# A nanobody interface with the RuvC nuclease

The target is RuvC from *Chlorobaculum parvum*, a crossover junction endodeoxyribonuclease that resolves Holliday junctions in DNA. The site considered here consists of a β-strand, a neighbouring helix and nearby loops.

Target sequence: MIVLGVDPGSRKTGYGVIAEAEGRLSVLGCGLIRPAASGTLHERIGQLCSGLEEVIANMKPEAVALETAFVGRNVRSALILGQVRGAVLATVIKLGLPVREYAPREIKLAVTGTGAARKEQVASMLPRLLGLEEAPKPLDVTDALGIAYCDLSRGASLTGHCGMTGSGKSRSKGWAAFVDAHPELLA

Starting nanobody sequence: EVQLLESGGGLVQPGGSLRLSCAASGRAFPKFTFAWFRQAPGKERELVSEINPKGSTYYADSVKGRFTISRDNSKNTLYLQMNSLKPEDTAVYYCNARRKTKTIDFDYWGQGTLVTVSS

A model of the two together, with the target as the first chain:
């Protein structure tokens, strides 16, 4: 299962692509889409959509995950984000991909075990879950990976709350259970 | 389409050699900076070697003189020649490709190939 997470923004949009196979997660790609700073909002949205199409063509995700939109305190920023999100959704749907949305609390819960986590706590935990040396910079990229991680965790966990795979005895060891389920990684 | 597929991993005795390959699809191969990373069980993923589009190379101190990174733009393939292998070189080796354009950053990874160095 290959999922593209997107963290939309008019000046920077983060993307992260994660594959899940037999309980193992692998980051296939990540980065930023940075429309030209001198462009109008509409020009930047167009460049964002073109960049997203290129990522989708390159990585062939099976689904796209987004964070649900919430109306913030700044109406102007909320309207701009709404335009950006609408364009992202249209692009993805026209390419024939399913879209799944997650609340910020769901993403935080999936990554940290608590829906009350701060963004910095999510960023500190996510590299260990994905086998990365450090959180990708800037946070927009890390946020996009967290969204994709949440989607894959929800698809795997709702019927078997025991986590990634393996026997019940190995669950107390987390990483050890993953390694036991994937002996090819050791040999 | 850009995909990275590693090969050439396996079991080898200390002092032996292996050559890792990373096949990359896509017409932009010459514009990417490529790297090899490795991750031993229970350890963080670490940079092993890197080669930029102009052919400039970097090596981690632990592999200098033993490993050689190279790229063949005509075959869209990245290589890591690993000589004088030690047990501490045992890890999953990952191919990485990075590129920045005016409007988009790319940071792509392969799924890895296992190298085991033991008697």
């Amino acid at each position: 299962m290959i999922v593209l997470g997107v963290d939309p923004g008019s000046r920077k949009t983060g993307y992260g692509v994660i594959a899940e196979a037999e309980g193992r997660l692998s980051v296939l790609g990540c980065g930023l889409i940075r429309p030209a700073a001198s462009g109008t909002l509409h020009e930047r949205i167009g460049q964002l959509c073109s960049g997203l199409e290129e990522v989708i063509a390159n990585m062939k995700p099976e689904a796209v995950a987004l964070e649900t939109a919430f109306v913030g305190r700044n109406v102007r920023s909320a309207l701009i984000l709404g335009q950006v999100r609408g364009a992202v959704l249209a692009t993805v749907i026209k390419l024939g991909l399913p879209v799944r949305e997650y609340a910020p609390r769901e993403i935080k819960l999936a990554v940290t075990g608590t829906g009350a986590a701060r963004k910095e706590q999510v960023a500190s935990m996510l590299p260990r879950l994905l086998g990365l040396e450090e959180a990708p910079k800037p946070l927009d990229v890390t946020d996009a990976l967290g969204i994709a991680y949440c989607d894959l965790s929800r698809g795997a966990s709702l019927t078997g709350h025991c986590g990634m795979t393996g026997s019940g005895k190995s669950r107390s060891k987390g990483w050890a259970a993953f390694v036991d389920a994937h002996p090819e990684l050791l040999a | 389409e850009v995909q990275l597929l590693e090969s050439g991993g396996g079991l080898v005795q200390p002092g032996g050699s292996l050559r890792l390959s990373c096949a990359a699809s896509g017409r932009a191969f010459p514009k990417f900076t490529f790297a090899w990373f490795r991750q031993a069980p229970g350890k963080e993923r670490e940079l092993v070697s890197e080669i930029n589009p102009k052919g400039s190379t970097y090596y981690a101190d632990s592999v200098k003189g033993r490993f050689t990174i190279s790229r063949d733009n005509s075959k869209n393939t990245l290589y890591l020649q690993m000589n004088s292998l030690k047990p501490e070189d045992t890890a999953v080796y990952y191919c990485n490709a990075r590129r920045k354009t005016k409007t988009i950053d790319f940071d792509y990874w392969g799924q890895g190939t296992l190298v085991t160095v033991s008697s």

No experiment underlies the structures or binding outcomes described here; all are computed predictions. Residues are numbered sequentially along each chain, without an antibody numbering scheme.

In the starting model, the binder's third hypervariable loop, CDR3, runs alongside the target strand. Binder T103, D105, D107 and framework residue W109 form backbone hydrogen bonds with target R34, L32, C30 and L28, respectively. Between them, binder I104, F106 and Y108 face the helix. Each trial mutates the working design, meaning the best design so far, and is compared with it.

## The strand pairing and the adjacent helix

The first trial is D105V. Binder D105 forms a salt bridge with target R34, rests against L32, and hydrogen-bonds through its backbone to L32 and Y15. The mutation is predicted to destabilize the complex and is dropped. The variant cannot be placed reliably on the target, so its contacts are unknown, but losing the charge opposite R34 is a likely cause.

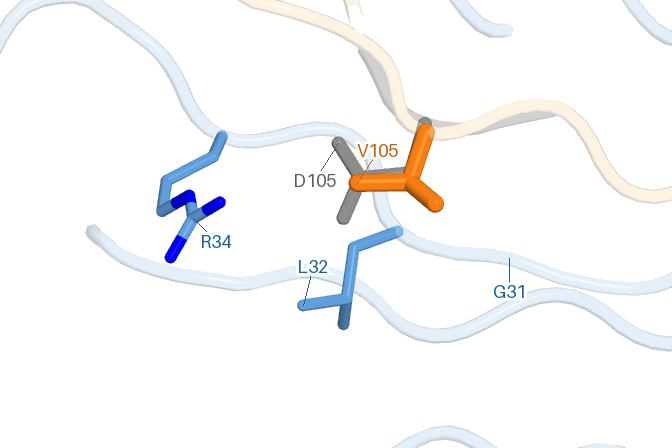
D105V, with the old side chain in gray, the new one in orange, and target G31, L32 and R34 in blue. Here and below, any dashes link polar atoms that lie close in one sampled model; some don't hold up in repeat predictions, and the text doesn't count them.

T103I changes a threonine that pairs with the backbone of target R34 and touches P35. It scores about level with the working design, and threonine stays. Isoleucine keeps the backbone bond and leans on target Q47 instead of P35, apparently an even exchange.

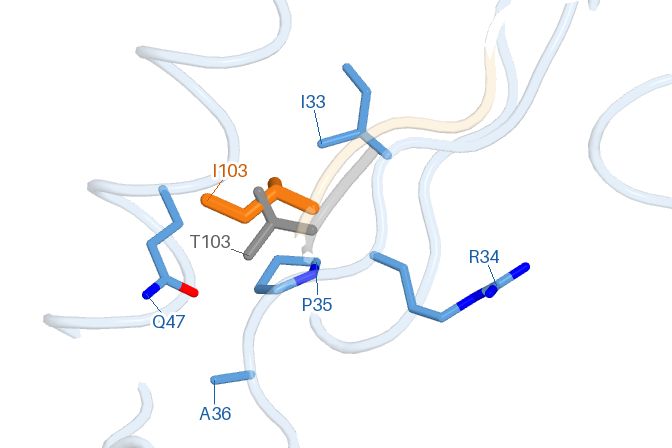
T103I beside target I33, R34, P35, A36 and Q47.

D105L puts leucine in place of the aspartate that contacts target Y15, L32 and R34. The predicted effect is negative, so aspartate remains. No dependable model of the complex emerges. Leucine offers more nonpolar surface than valine, but that probably cannot substitute for the salt bridge.

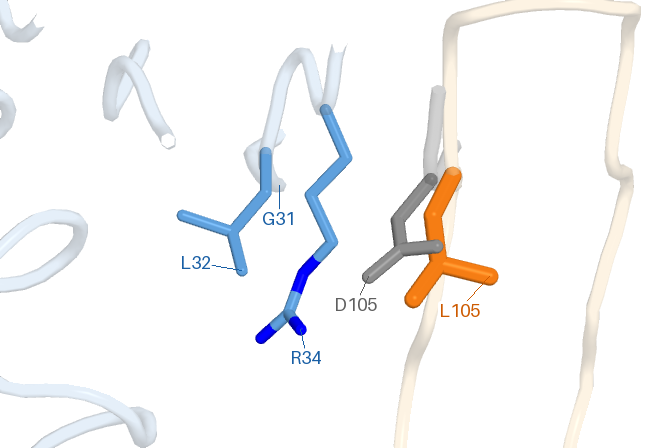
D105L beside target G31, L32 and R34.

I104W enlarges the isoleucine lying against G51 of the target helix. The variant scores below the working design and is discarded. Its position on the target is uncertain. Glycine leaves a hollow on a helix surface, and this one may accommodate isoleucine more readily than a broad indole ring.

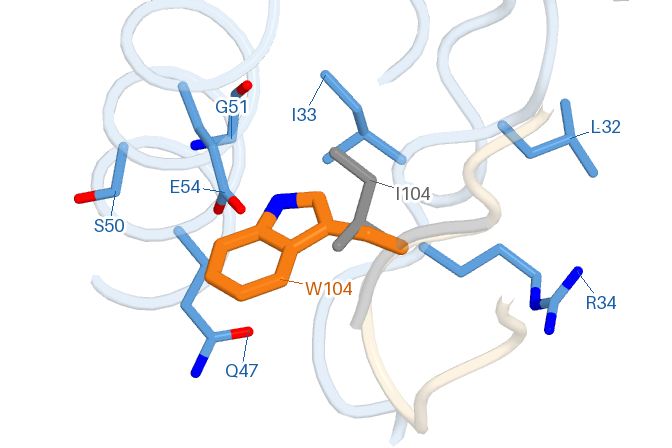
I104W among target L32, I33, R34, Q47, S50, G51 and E54.

D107N converts an acid to an amide at a residue that touches target C30 and pairs with its backbone. It is predicted to stabilize the complex and enters the working design. Asparagine makes the same contacts, so these do not explain the gain; removal of the negative charge may be responsible.

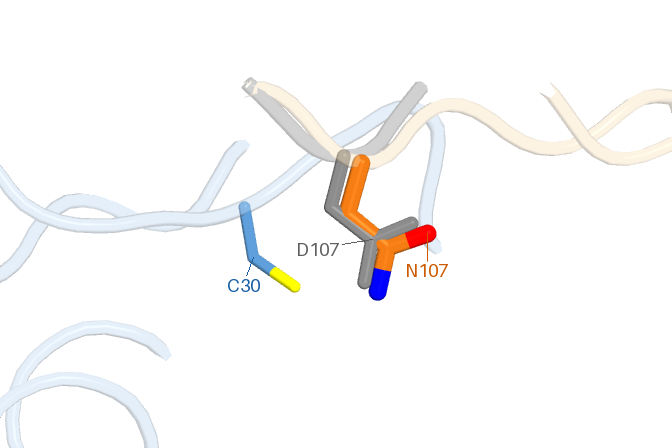
D107N next to target C30.

I104G removes a side chain that now touches target G51 and E54. The predicted effect is strongly negative, and isoleucine is retained. The model settles on no reliable arrangement. Glycine presumably leaves the space against the helix unfilled, and may also loosen a backbone that must stay extended to pair with the strand.

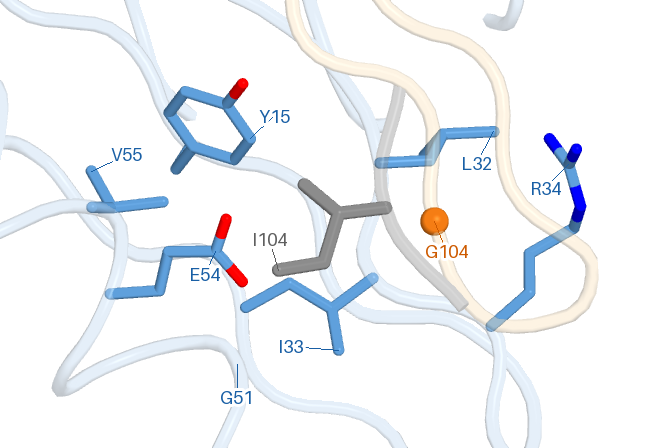
I104G among target Y15, L32, I33, R34, G51, E54 and V55.

T103L replaces the threonine whose main contact at this stage is its backbone bond to target R34. It scores above the working design and is carried forward with D107N. Leucine preserves that bond and nestles against target I33 and Q47, while binder I104 gains contact with target Y15 and V55. Since isoleucine made little difference, albeit in an earlier design, shape probably matters as well as hydrophobicity: leucine branches farther from the backbone than threonine or isoleucine.

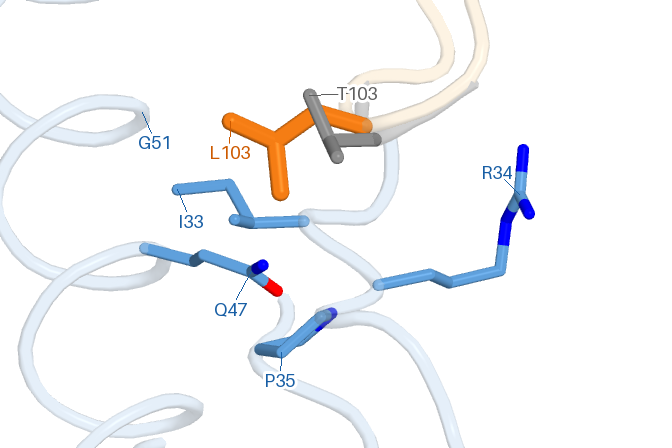
T103L beside target I33, R34, P35, Q47 and G51.

## The CDR3 segment near target R34

T101Y introduces an aromatic ring where threonine hydrogen-bonds through its backbone to target R34. It is predicted to destabilize the complex greatly and is not kept. With no trustworthy placement of the variant, the cause is uncertain, although the bulky ring may disturb the loop's conformation.

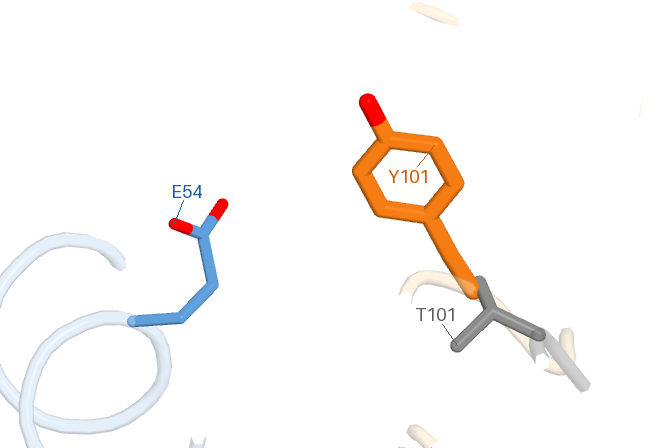
T101Y shown with target E54.

K102E reverses the charge of a lysine that only grazes target R34. The predicted effect is roughly neutral, leaving lysine in place. Glutamate is just as peripheral and forms no salt bridge, which suggests that an opposite charge is of little use unless the side chains actually meet.

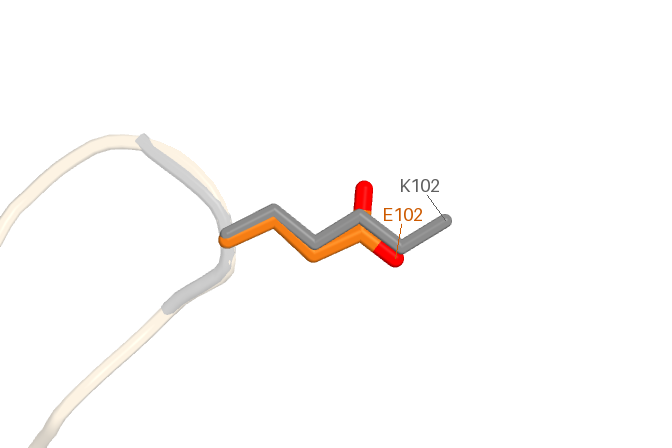
K102E, with no target residue near enough to be drawn.

K100R exchanges one basic residue for another close to the positive charge of target R34. The two designs score about the same, and lysine is retained. Arginine adds contact with R34, but the like charges remain close, which may limit any benefit.

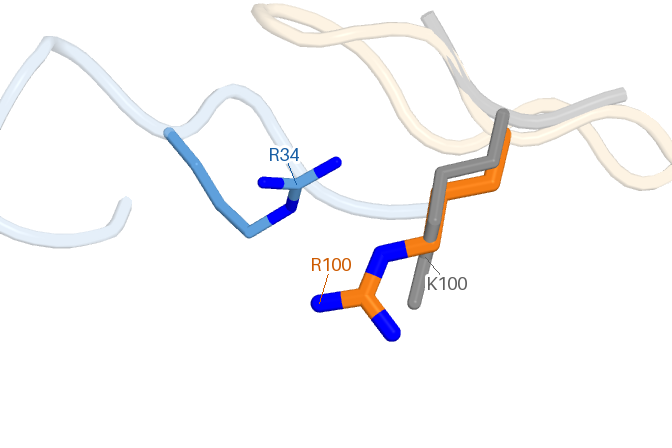
K100R next to target R34.

## The helix face and the nearby binder loop

F106W alters a phenylalanine that, in the working design, only brushes target Y15, C30, E54 and N58. The predicted effect is positive, and tryptophan is adopted. Its larger ring lies against target E54, V55, N58 and M59, probably filling space that phenylalanine left open. Elsewhere, binder R45 gains packing against target G131, and binder L103 against target G51. Binder V2 loses its contacts with target N58, while binder E1 gains a backbone hydrogen bond to it.

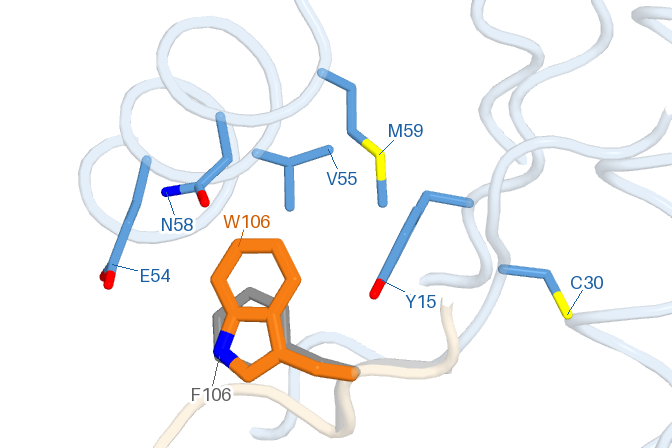
F106W among target Y15, C30, E54, V55, N58 and M59.

T101G removes the side chain of the threonine whose backbone bonds to target R34. The mutation is predicted to stabilize the complex and joins the working design. Glycine itself makes only glancing contact with R34. Binder V2 recovers its contacts with target N58 as binder E1 loses its bond there, and binder W106 draws away from target M59. These shifts do not clearly explain the gain. Together with the tyrosine result, it suggests that the loop benefits from a small, flexible residue here.

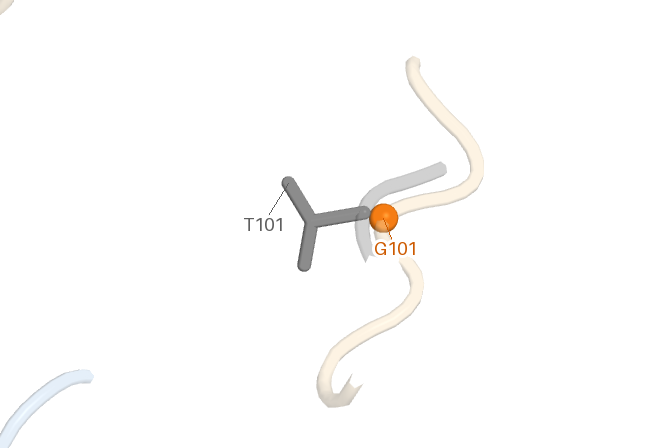
T101G, with no target residue close enough to appear.

## The centre of the paired segment

N107D restores the original aspartate where asparagine touches target C30 and pairs with its backbone. The variant scores far below the working design, so asparagine stays. The C30 contacts persist, but the carboxylate now lies near target E133. Repulsion between these acids is a plausible cause, consistent with the earlier gain from D107N.

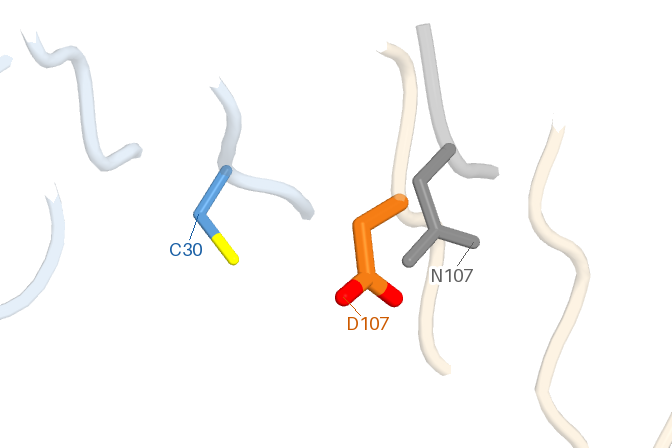
N107D next to target C30.

D105L is tried in the current design, where aspartate has backbone bonds to target Y15 and L32 and a salt bridge to R34. The predicted effect is large and negative, and the mutation is rejected. This time the complex can be modelled: leucine keeps the backbone bonds and rests on target L32 and R34, but the salt bridge is gone. Binder V2 also leaves target N58, binder E44 approaches the like charge of target E134, and binder W106 regains target M59. Nonpolar contact appears to be a poor replacement for the charge pair.

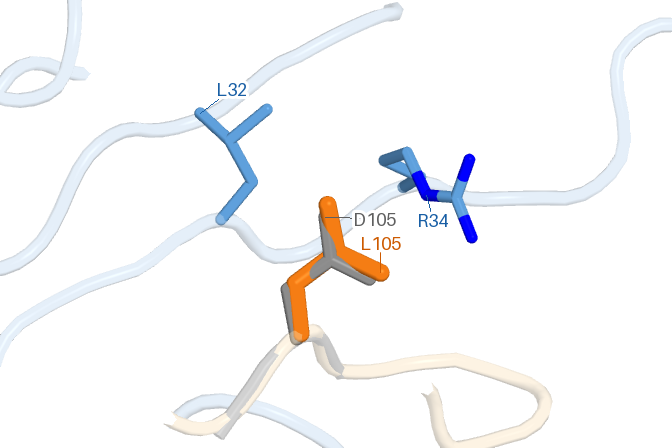
D105L beside target L32 and R34.

D105N replaces the same aspartate, salt-bridged to target R34, with an amide of nearly identical shape. It is predicted to destabilize the complex severely, and aspartate is kept. The backbone bonds to target Y15 and L32 survive without the salt bridge. Target N58 loses its packing with binder V2 and its hydrogen bond with binder Y108, while binder W106 again reaches target M59. So conservative a change gives the clearest indication that charge is what matters at position 105.

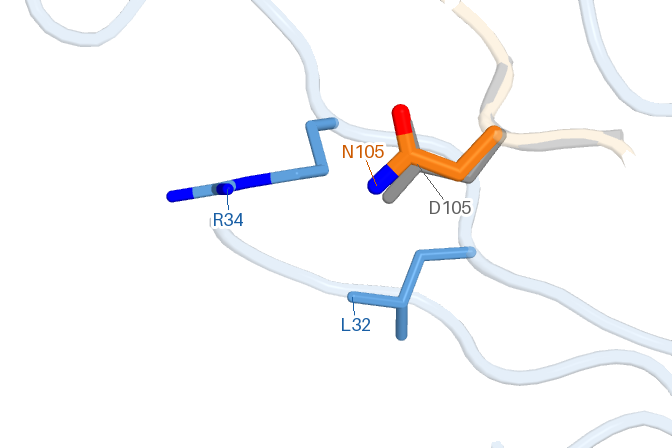
D105N beside target L32 and R34.

I104F substitutes an aromatic ring for the isoleucine now seated among target Y15, G51, E54 and V55. It scores far below the working design and is discarded. No bound arrangement is predicted with confidence. As with tryptophan, a rigid ring probably fits this space poorly.

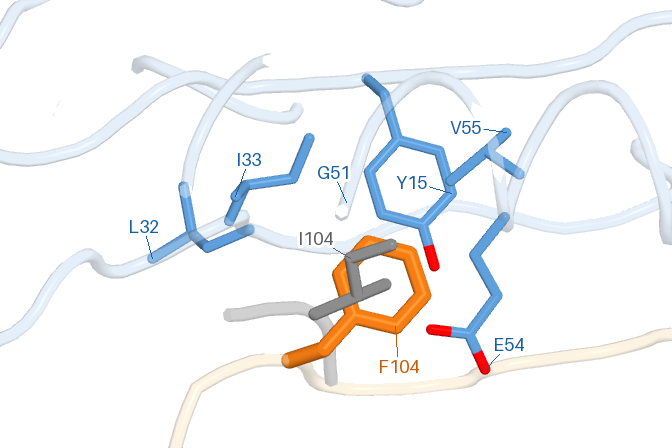
I104F among target Y15, L32, I33, G51, E54 and V55.

## The interface as a whole

The best design carries T101G/T103L/F106W/D107N. It scores far above the starting nanobody, and its interface is predicted with confidence.

Final sequence: EVQLLESGGGLVQPGGSLRLSCAASGRAFPKFTFAWFRQAPGKERELVSEINPKGSTYYADSVKGRFTISRDNSKNTLYLQMNSLKPEDTAVYYCNARRKGKLIDWNYWGQGTLVTVSS

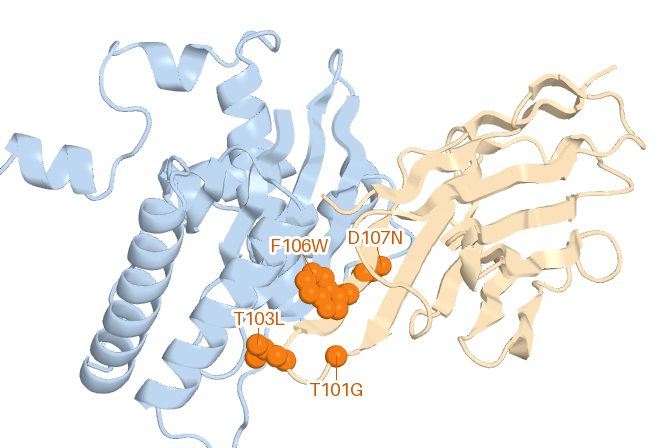
The final complex, with the target in pale blue, the binder in pale orange, and side chains that differ from the start as orange spheres.

The predictions favor a binder whose positions 103, 105, 107 and 109 pair with the target backbone from L28 to R34, while the intervening side chains cover the helix. Binder Y108 and framework residues E1, V2, R45, W109 and Q111 also contact the target, though their preferences are untested.

Along the strand, the favored charge depends on the local neighbours: aspartate at 105 to meet target R34, but neutral asparagine at 107 near target E133. Against the helix, the models favor leucine at 103, the medium-sized aliphatic isoleucine at 104 and the broad ring of tryptophan at 106. Glycine is preferred at 101, whereas the mutations tried at 100 and 102 make little difference. The predictions argue against removing the charge at 105, placing an acid at 107, putting glycine or an aromatic residue at 104, or adding a bulky ring at 101.